# A minibinder on the surface of a STAS/SEC14 domain

The binder covered a surface made of an exposed loop and the helices beside it, on a STAS/SEC14 domain-containing protein from Chloroflexota. The loop offered backbone groups for hydrogen bonding, while the helices presented a hydrophobic patch bordered by arginines. The binder was a 64-residue miniprotein with a long, acidic N-terminal loop followed by two helices. All structures and binding outcomes here were computed from models of the complex, and none was measured.

Target sequence: MTVTLTPTSLPYVYRMNWDANPDENDVRLAFIQIEERLNNSQKPVDIIVDITSNPRFPMRTTINGAARVNQHSMMGDWVVIGGNRAAQLIARSMNLFGKNNIYWYQTETEAFNHFEQNRKADGIR

Starting binder: DDEDFDDDDDEEDVYMSDDNIDFEALESSIKKKIKKIYKNGGSPEALRYAFRKLRKIIREFKSQ

Folding the sequences together gives this model.
């Protein structure tokens, strides 16, 4: 069981797919991959977090990884697909000290519409 | 420097899921992060406000 980071059809948007039972190393490695993308990017990087598997996950490792990447100047938006009360609680709690916007949708199509709408509203590029 | 030994992160993680949430472990972990931000430039008022909001969020999730 793992957590994977893959590119999407949108530039600077990556999909973070969570299997049902990732361990601490799976989660840590995925956040390292996000950090690598952030380090090599000249524009904000957005992450689609796919938790439709409804994972059981390591809480401290997840909080630590997310907090670390959220400090990066290139970290953009988090868009979550699926429902998981523990993940929602973490996301809302971390918003108390982060600048990030976290958006929740039920489907990947809705998530992509979010990015298309935001990019039109910015009128840049 | 005794803080180096007391800040050990080798404690076993707490696994959570949609229907199995350890609210006290989560609150403790989030409070630690909030305190770090406070050390880097927050005020006592901001810290108290953040803790009050955290308690409110946890109460909302516990009720549902």
């Amino acid at each position: 069981m793992t957590v994977t980071l893959t590119p999407t059809s949108l530039p600077y948007v990556y999909r973070m797919n969570w299997d049902a039972n990732p361990d601490e190393n799976d989660v840590r490695l995925a956040f390292i991959q996000i950090e690598e993308r952030l380090n090599n990017s000249q524009k904000p990087v957005d992450i689609i977090v796919d938790i439709t598997s409804n994972p059981r996950f390591p809480m401290r490792t997840t909080i630590n990884g997310a907090a670390r990447v959220n400090q990066h100047s290139m970290m953009g938006d988090w868009v979550v697909i699926g429902g998981n009360r523990a993940a929602q609680l973490i996301a809302r709690s971390m918003n108390l000290f982060g600048k990030n916007n976290i958006y929740w949708y039920q489907t990947e199509t809705e998530a992509f519409n979010h990015f298309e709408q935001n990019r039109k509203a910015d009128g840049i590029r | 420097d005794d803080e180096d030994f007391d800040d050990d992160d080798d404690e076993e993680d707490v696994y959570m899921s949609d229907d199995n949430i350890d609210f006290e472990a989560l609150e403790s972990s989030i409070k630690k992060k909030i305190k770090k931000i406070y050390k880097n430039g927050g005020s006592p008022e901001a810290l108290r406000y953040a803790f009050r909001k955290l308690r409110k969020i946890i109460r909302e999730f516990k009720s549902q």

At the start, binder residues 12 to 18 ran along the target, with V14 and M16 pairing backbone to backbone with target M59 and F57. The binder's first helix lay over target M59, I63, L89 and F97, and its second over L89, R92 and L96. Each round was compared with the parent sequence, meaning the best design up to that point.

## The first helix and its neighbours

Round 1 combined K33Q in the first helix with I58P in the second, and the design was predicted to bind far more weakly. Glutamine kept the lysine's hydrogen bond to target N64 and its contact with F97. I58 had only grazed target L89, and proline made no lasting contact. Proline lacks the amide hydrogen a helix needs, so it may have distorted the second helix, where binder L54 lost target S93 and F61 lost its backbone hydrogen bond to target R85. Neither swap was tested alone.

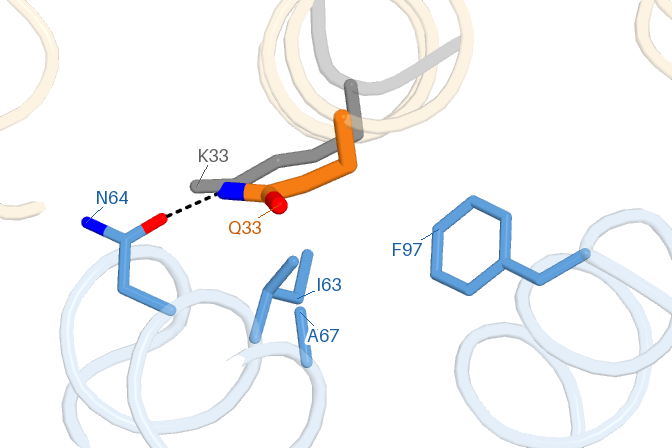
K33Q near target I63, N64, A67 and F97, with the old side chain gray, the new one orange and target residues blue. Dashes in these pictures mark polar contacts in a single prediction; the discussion ignores those that don't recur across predictions.

In round 2, S29W and K33Y went into the first helix together, and predicted binding was weaker. Serine had touched only target M59, whereas tryptophan also reached R60 and I63. Tyrosine retained the lysine's interactions with target N64 and F97 and added I63. The added contacts did not explain the loss, though two large rings a turn apart may have been awkward to accommodate.

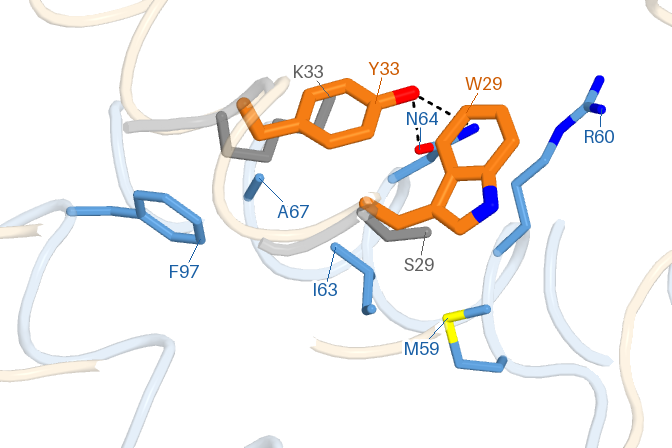
K33Y and S29W beside target M59, R60, I63, N64 and F97.

Round 3 paired S29W with the loop swap S17I, giving a design predicted to bind much worse. Isoleucine lay against target R56, as serine had. Tryptophan again spread across target M59, R60 and I63, and binder K33 no longer rested against target N64. The tryptophan was a shared suspect in rounds 2 and 3, but the larger loss here could also have reflected a branched, hydrophobic residue constraining the loop.

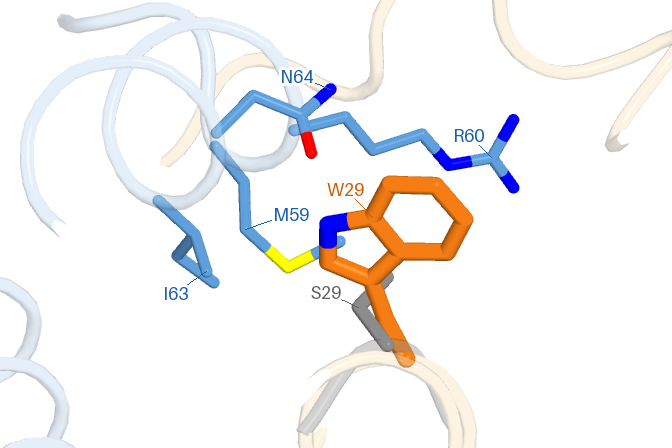
S29W with target M59, R60, I63 and N64.

With I30L in the first helix and K62V near the C terminus, the round 4 design was predicted to bind more weakly. Leucine kept the isoleucine's contacts with target I63 and S93 and reached F97, while binder L54 lost touch with target S93. Position 62 had no steady contact as either residue. The change of shape at 30 may have disturbed the fit between the helices, or valine, a poor helix former, may have loosened the end of the second.

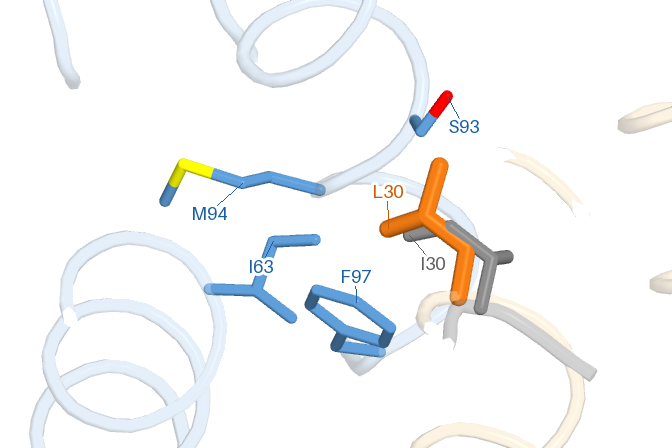
I30L among target I63, S93, M94 and F97.

## The extended loop

Round 5 made the single swap D18I, and predicted binding became far weaker. Aspartate had sat against target N84 and accepted a hydrogen bond from the backbone of R85, a natural role for a short carboxylate near the start of a helix. Isoleucine could not do this, and instead settled among target I51, N54, P55, F57 and A87, with new backbone hydrogen bonds to P55 and N84. Binder S17 lost target R56, and binder I21 lost target R85. The aspartate had probably held the loop in an arrangement that mattered more than the new hydrophobic contacts.

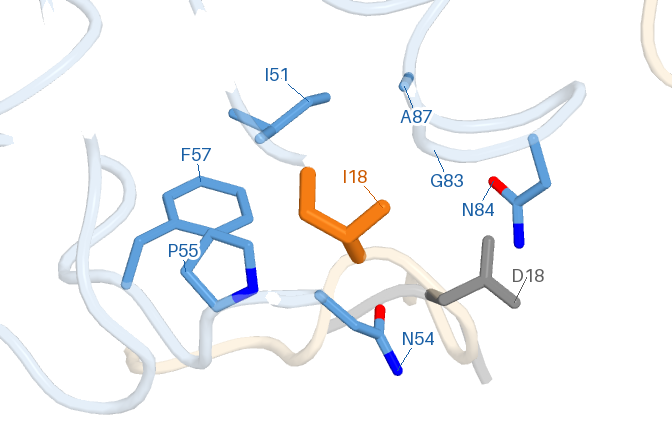
D18I near target I51, N54, P55, F57, N84 and A87.

Y15L, in round 6, left predicted binding about the same. Tyrosine had covered target D23, R56, F57 and P58 and hydrogen-bonded to the backbone of E24. Leucine touched only R56 and P58, which suggested that modest hydrophobic cover of those residues was enough. The parent sequence kept its tyrosine.

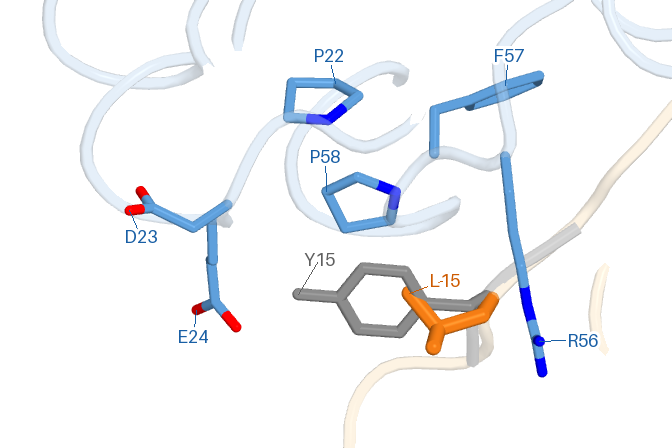
Y15L beside target D23, E24, R56, F57 and P58.

## The helices over the hydrophobic patch

Round 7 introduced L54A in the second helix and Q64L at the C terminus, and the result was predicted to bind far worse. L54 had rested on target S93 and L96, but alanine only brushed L96, and binder I30 also lost target I63. Position 64 was marginally in touch with target R85 both before and after. A gap left by the shortened side chain at 54 was the likelier cause, although the pair was not separated.

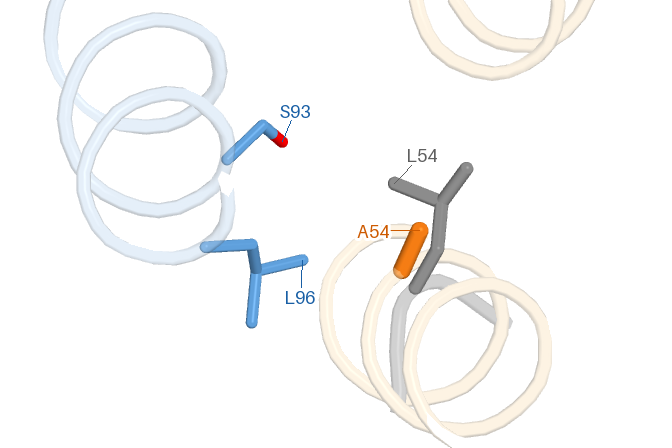
L54A next to target S93 and L96.

For round 8, which placed I30D and K33R in the first helix, predicted binding was much weaker. I30 had lain against target I63 and S93, and K33 against N64 and F97. The variant could not be placed reliably on the target, so its contacts could not be interpreted. Arginine preserved the lysine's charge, whereas aspartate put a charge into a largely nonpolar site, making it the more plausible culprit.

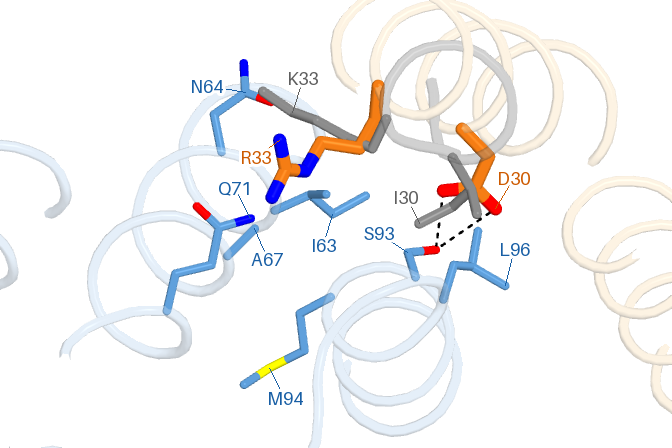
K33R and I30D with target I63, N64, A67, S93 and L96.

## Around target M59 and R60

Round 9 brought D13E in the loop and L26V in the first helix, and this design was predicted to bind more tightly. Glutamate kept the aspartate's hydrogen bonds to the backbone of target M59, R60 and T61 and to the T61 side chain. It lost a backbone hydrogen bond to target E24 and remained close to that like charge. Valine kept the leucine's contact with target L89 but exchanged I90 for M59, and binder I58 settled against target L89. The smaller residue may have let the helices seat better, though L26 had also reached M59 in several designs with weaker predicted binding. Both swaps entered the parent sequence.

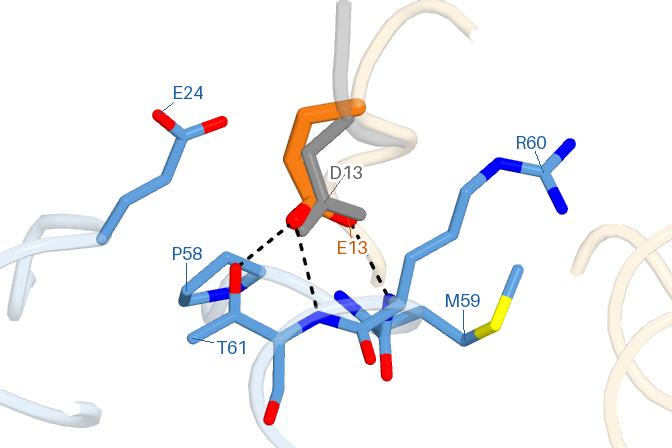
D13E beside target E24, P58, M59, R60 and T61.

In round 10, the reversion E13D together with M16L made little difference to predicted binding. Aspartate formed the same hydrogen bonds as glutamate. Leucine preserved the methionine's backbone pairing with target F57 and its contacts with M59 and A86, but fell short of I90. Either acid seemed to serve at 13, which hinted that L26V had mattered more in round 9, without proving it. The parent sequence was retained.

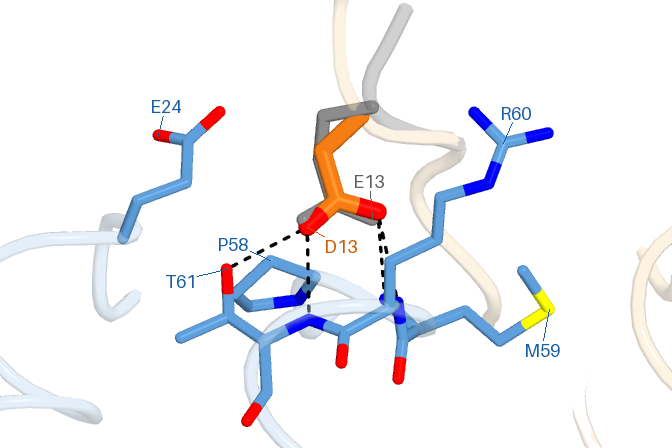
E13D with target E24, P58, M59, R60 and T61.

Round 11 combined Y15W in the loop with E60D in the second helix, and the design was predicted to bind worse. Tryptophan stayed over target R56, F57 and P58 and reached P22 and E24, but lost the D23 contact and the tyrosine's hydrogen bond. The shorter acid at binder position 60 lost its salt bridge to target R92. Since leucine had managed without the hydrogen bond at 15, the broken salt bridge or the bulk of tryptophan offered a better explanation.

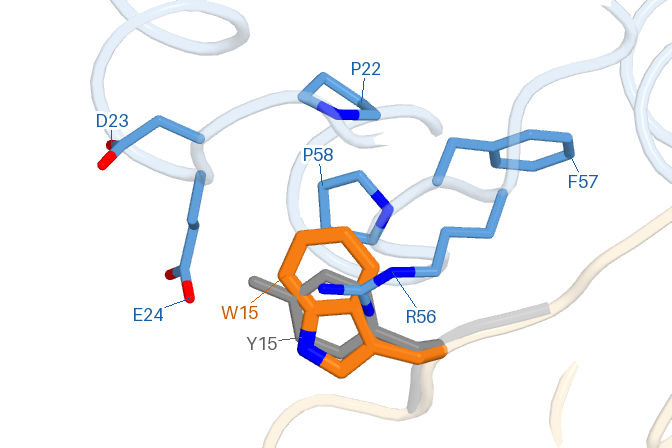
Y15W near target P22, E24, R56, F57 and P58.

Predicted binding was essentially unchanged by E11Y in round 12, and the swap was not kept. In the parent sequence, this loop glutamate lay against target R60 and formed a salt bridge with it. Tyrosine kept the contact without the charge. The salt bridge may have contributed little, or the ring may have compensated for it.

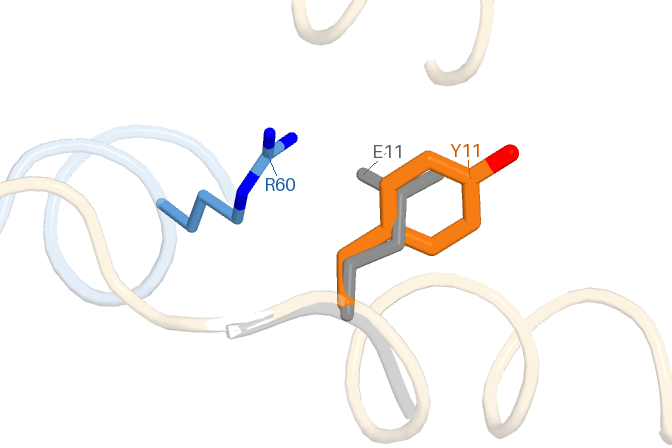
E11Y next to target R60.

## The edges of the helical interface

Round 13 changed the first helix by I37Y alone, and predicted binding was stronger. Isoleucine had touched target Q71 and F97, while tyrosine gave up Q71 and lay against F97 and G98. A flat ring probably suited this spot, where it could meet another aromatic residue and approach the backbone left open by glycine. Y37 was carried into the parent sequence.

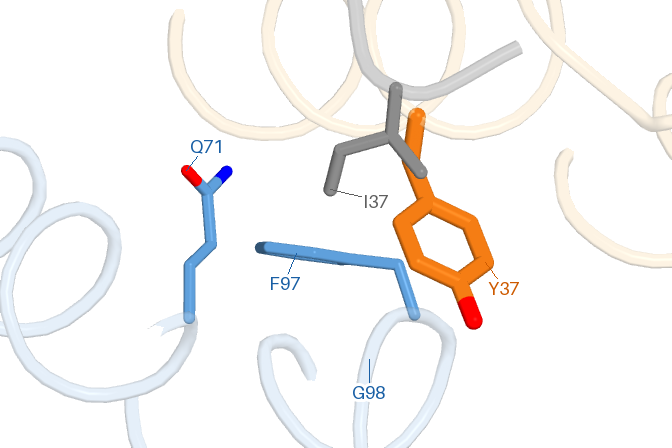
I37Y with target Q71, F97 and G98.

With F61Q in the second helix, the round 14 design was predicted to bind about as well as the parent sequence. Phenylalanine had rested on target Q88, L89 and R92. Glutamine kept the L89 contact and the hydrogen bond from its own backbone to target R85, and added hydrogen bonds to R92 and the R85 backbone. Polar interactions apparently made up for the lost ring, but F61 stayed.

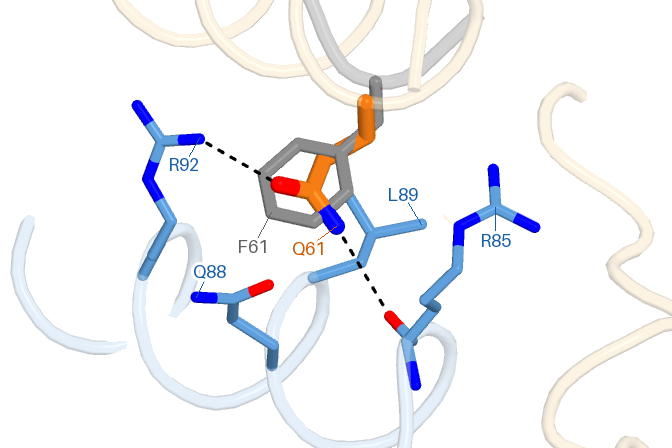
F61Q among target R85, Q88, L89 and R92.

## The N terminus and the loop

D1N, in round 15, had no clear effect on predicted binding and was not adopted. Neither aspartate nor asparagine made steady contact with the target, so removing a charge at the tip of the acidic tail changed nothing evident at the interface.

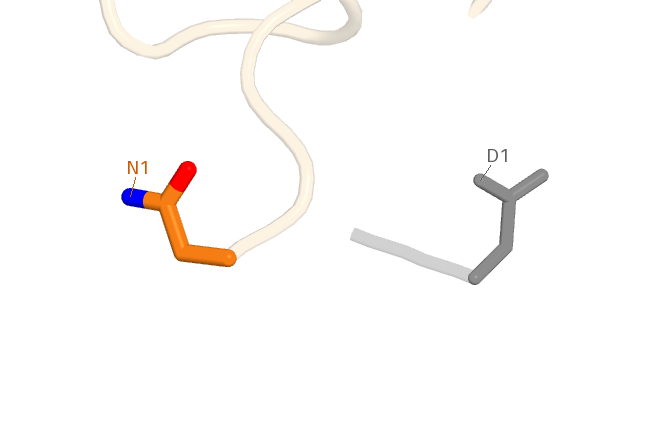
D1N, with the old binder laid onto the new pose and no target residue close enough to be drawn.

Round 16 joined D1N to M16L, and predicted binding again stayed level. Position 1 remained out of contact. As in round 10, leucine kept the backbone pairing with target F57 and the contacts with M59 and A86 while losing I90, suggesting that the methionine's extra reach was dispensable. Neither swap was carried forward.

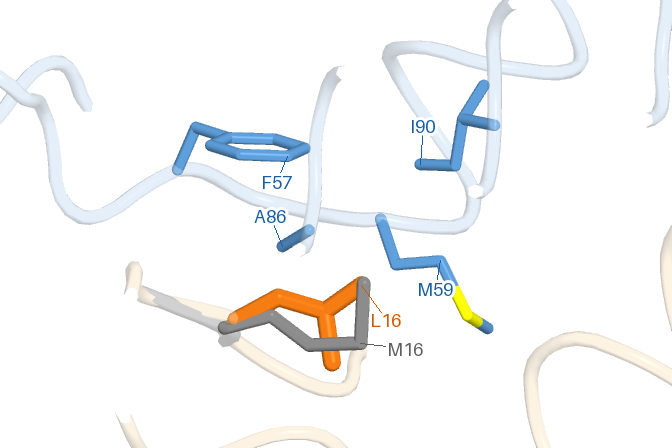
M16L beside target F57, M59, A86 and I90.

## The whole interface

The best design was the one from round 13, which carried D13E, L26V and I37Y. It was predicted to bind better than the starting binder, and its interface was modelled with confidence.

Final binder: DDEDFDDDDDEEEVYMSDDNIDFEAVESSIKKKIKKYYKNGGSPEALRYAFRKLRKIIREFKSQ

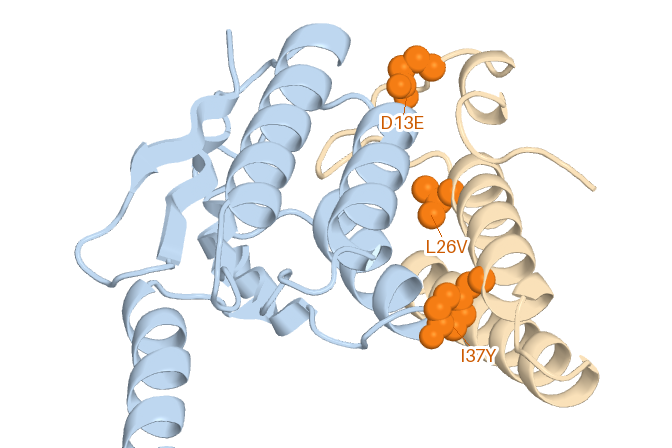
The whole final complex, with the target pale blue, the binder pale orange and the side chains that differ from the start shown as orange spheres.

Along the target's loop, the predictions favored a binder that paired its backbone with F57 and M59, held by an acid at binder position 13 and aspartate at 18. Tyrosine or leucine served at 15, and methionine or leucine at 16. Positions 1, 11 and 61 tolerated the swaps tried.

Over the target's helices, they favored an aromatic ring at binder position 37, against target F97 and G98. With less certainty, since these positions changed only in pairs, they also favored valine at 26, a small residue at 29, isoleucine at 30, leucine at 54 and a glutamate at 60 that could reach target R92.

The clearest thing to avoid was isoleucine in place of binder D18. Proline in the second helix, a charge at 30, alanine at 54 and tryptophan at 29 were also suspect, as each appeared only in designs predicted to bind worse. Throughout, added contacts alone were a poor guide to stronger predicted binding.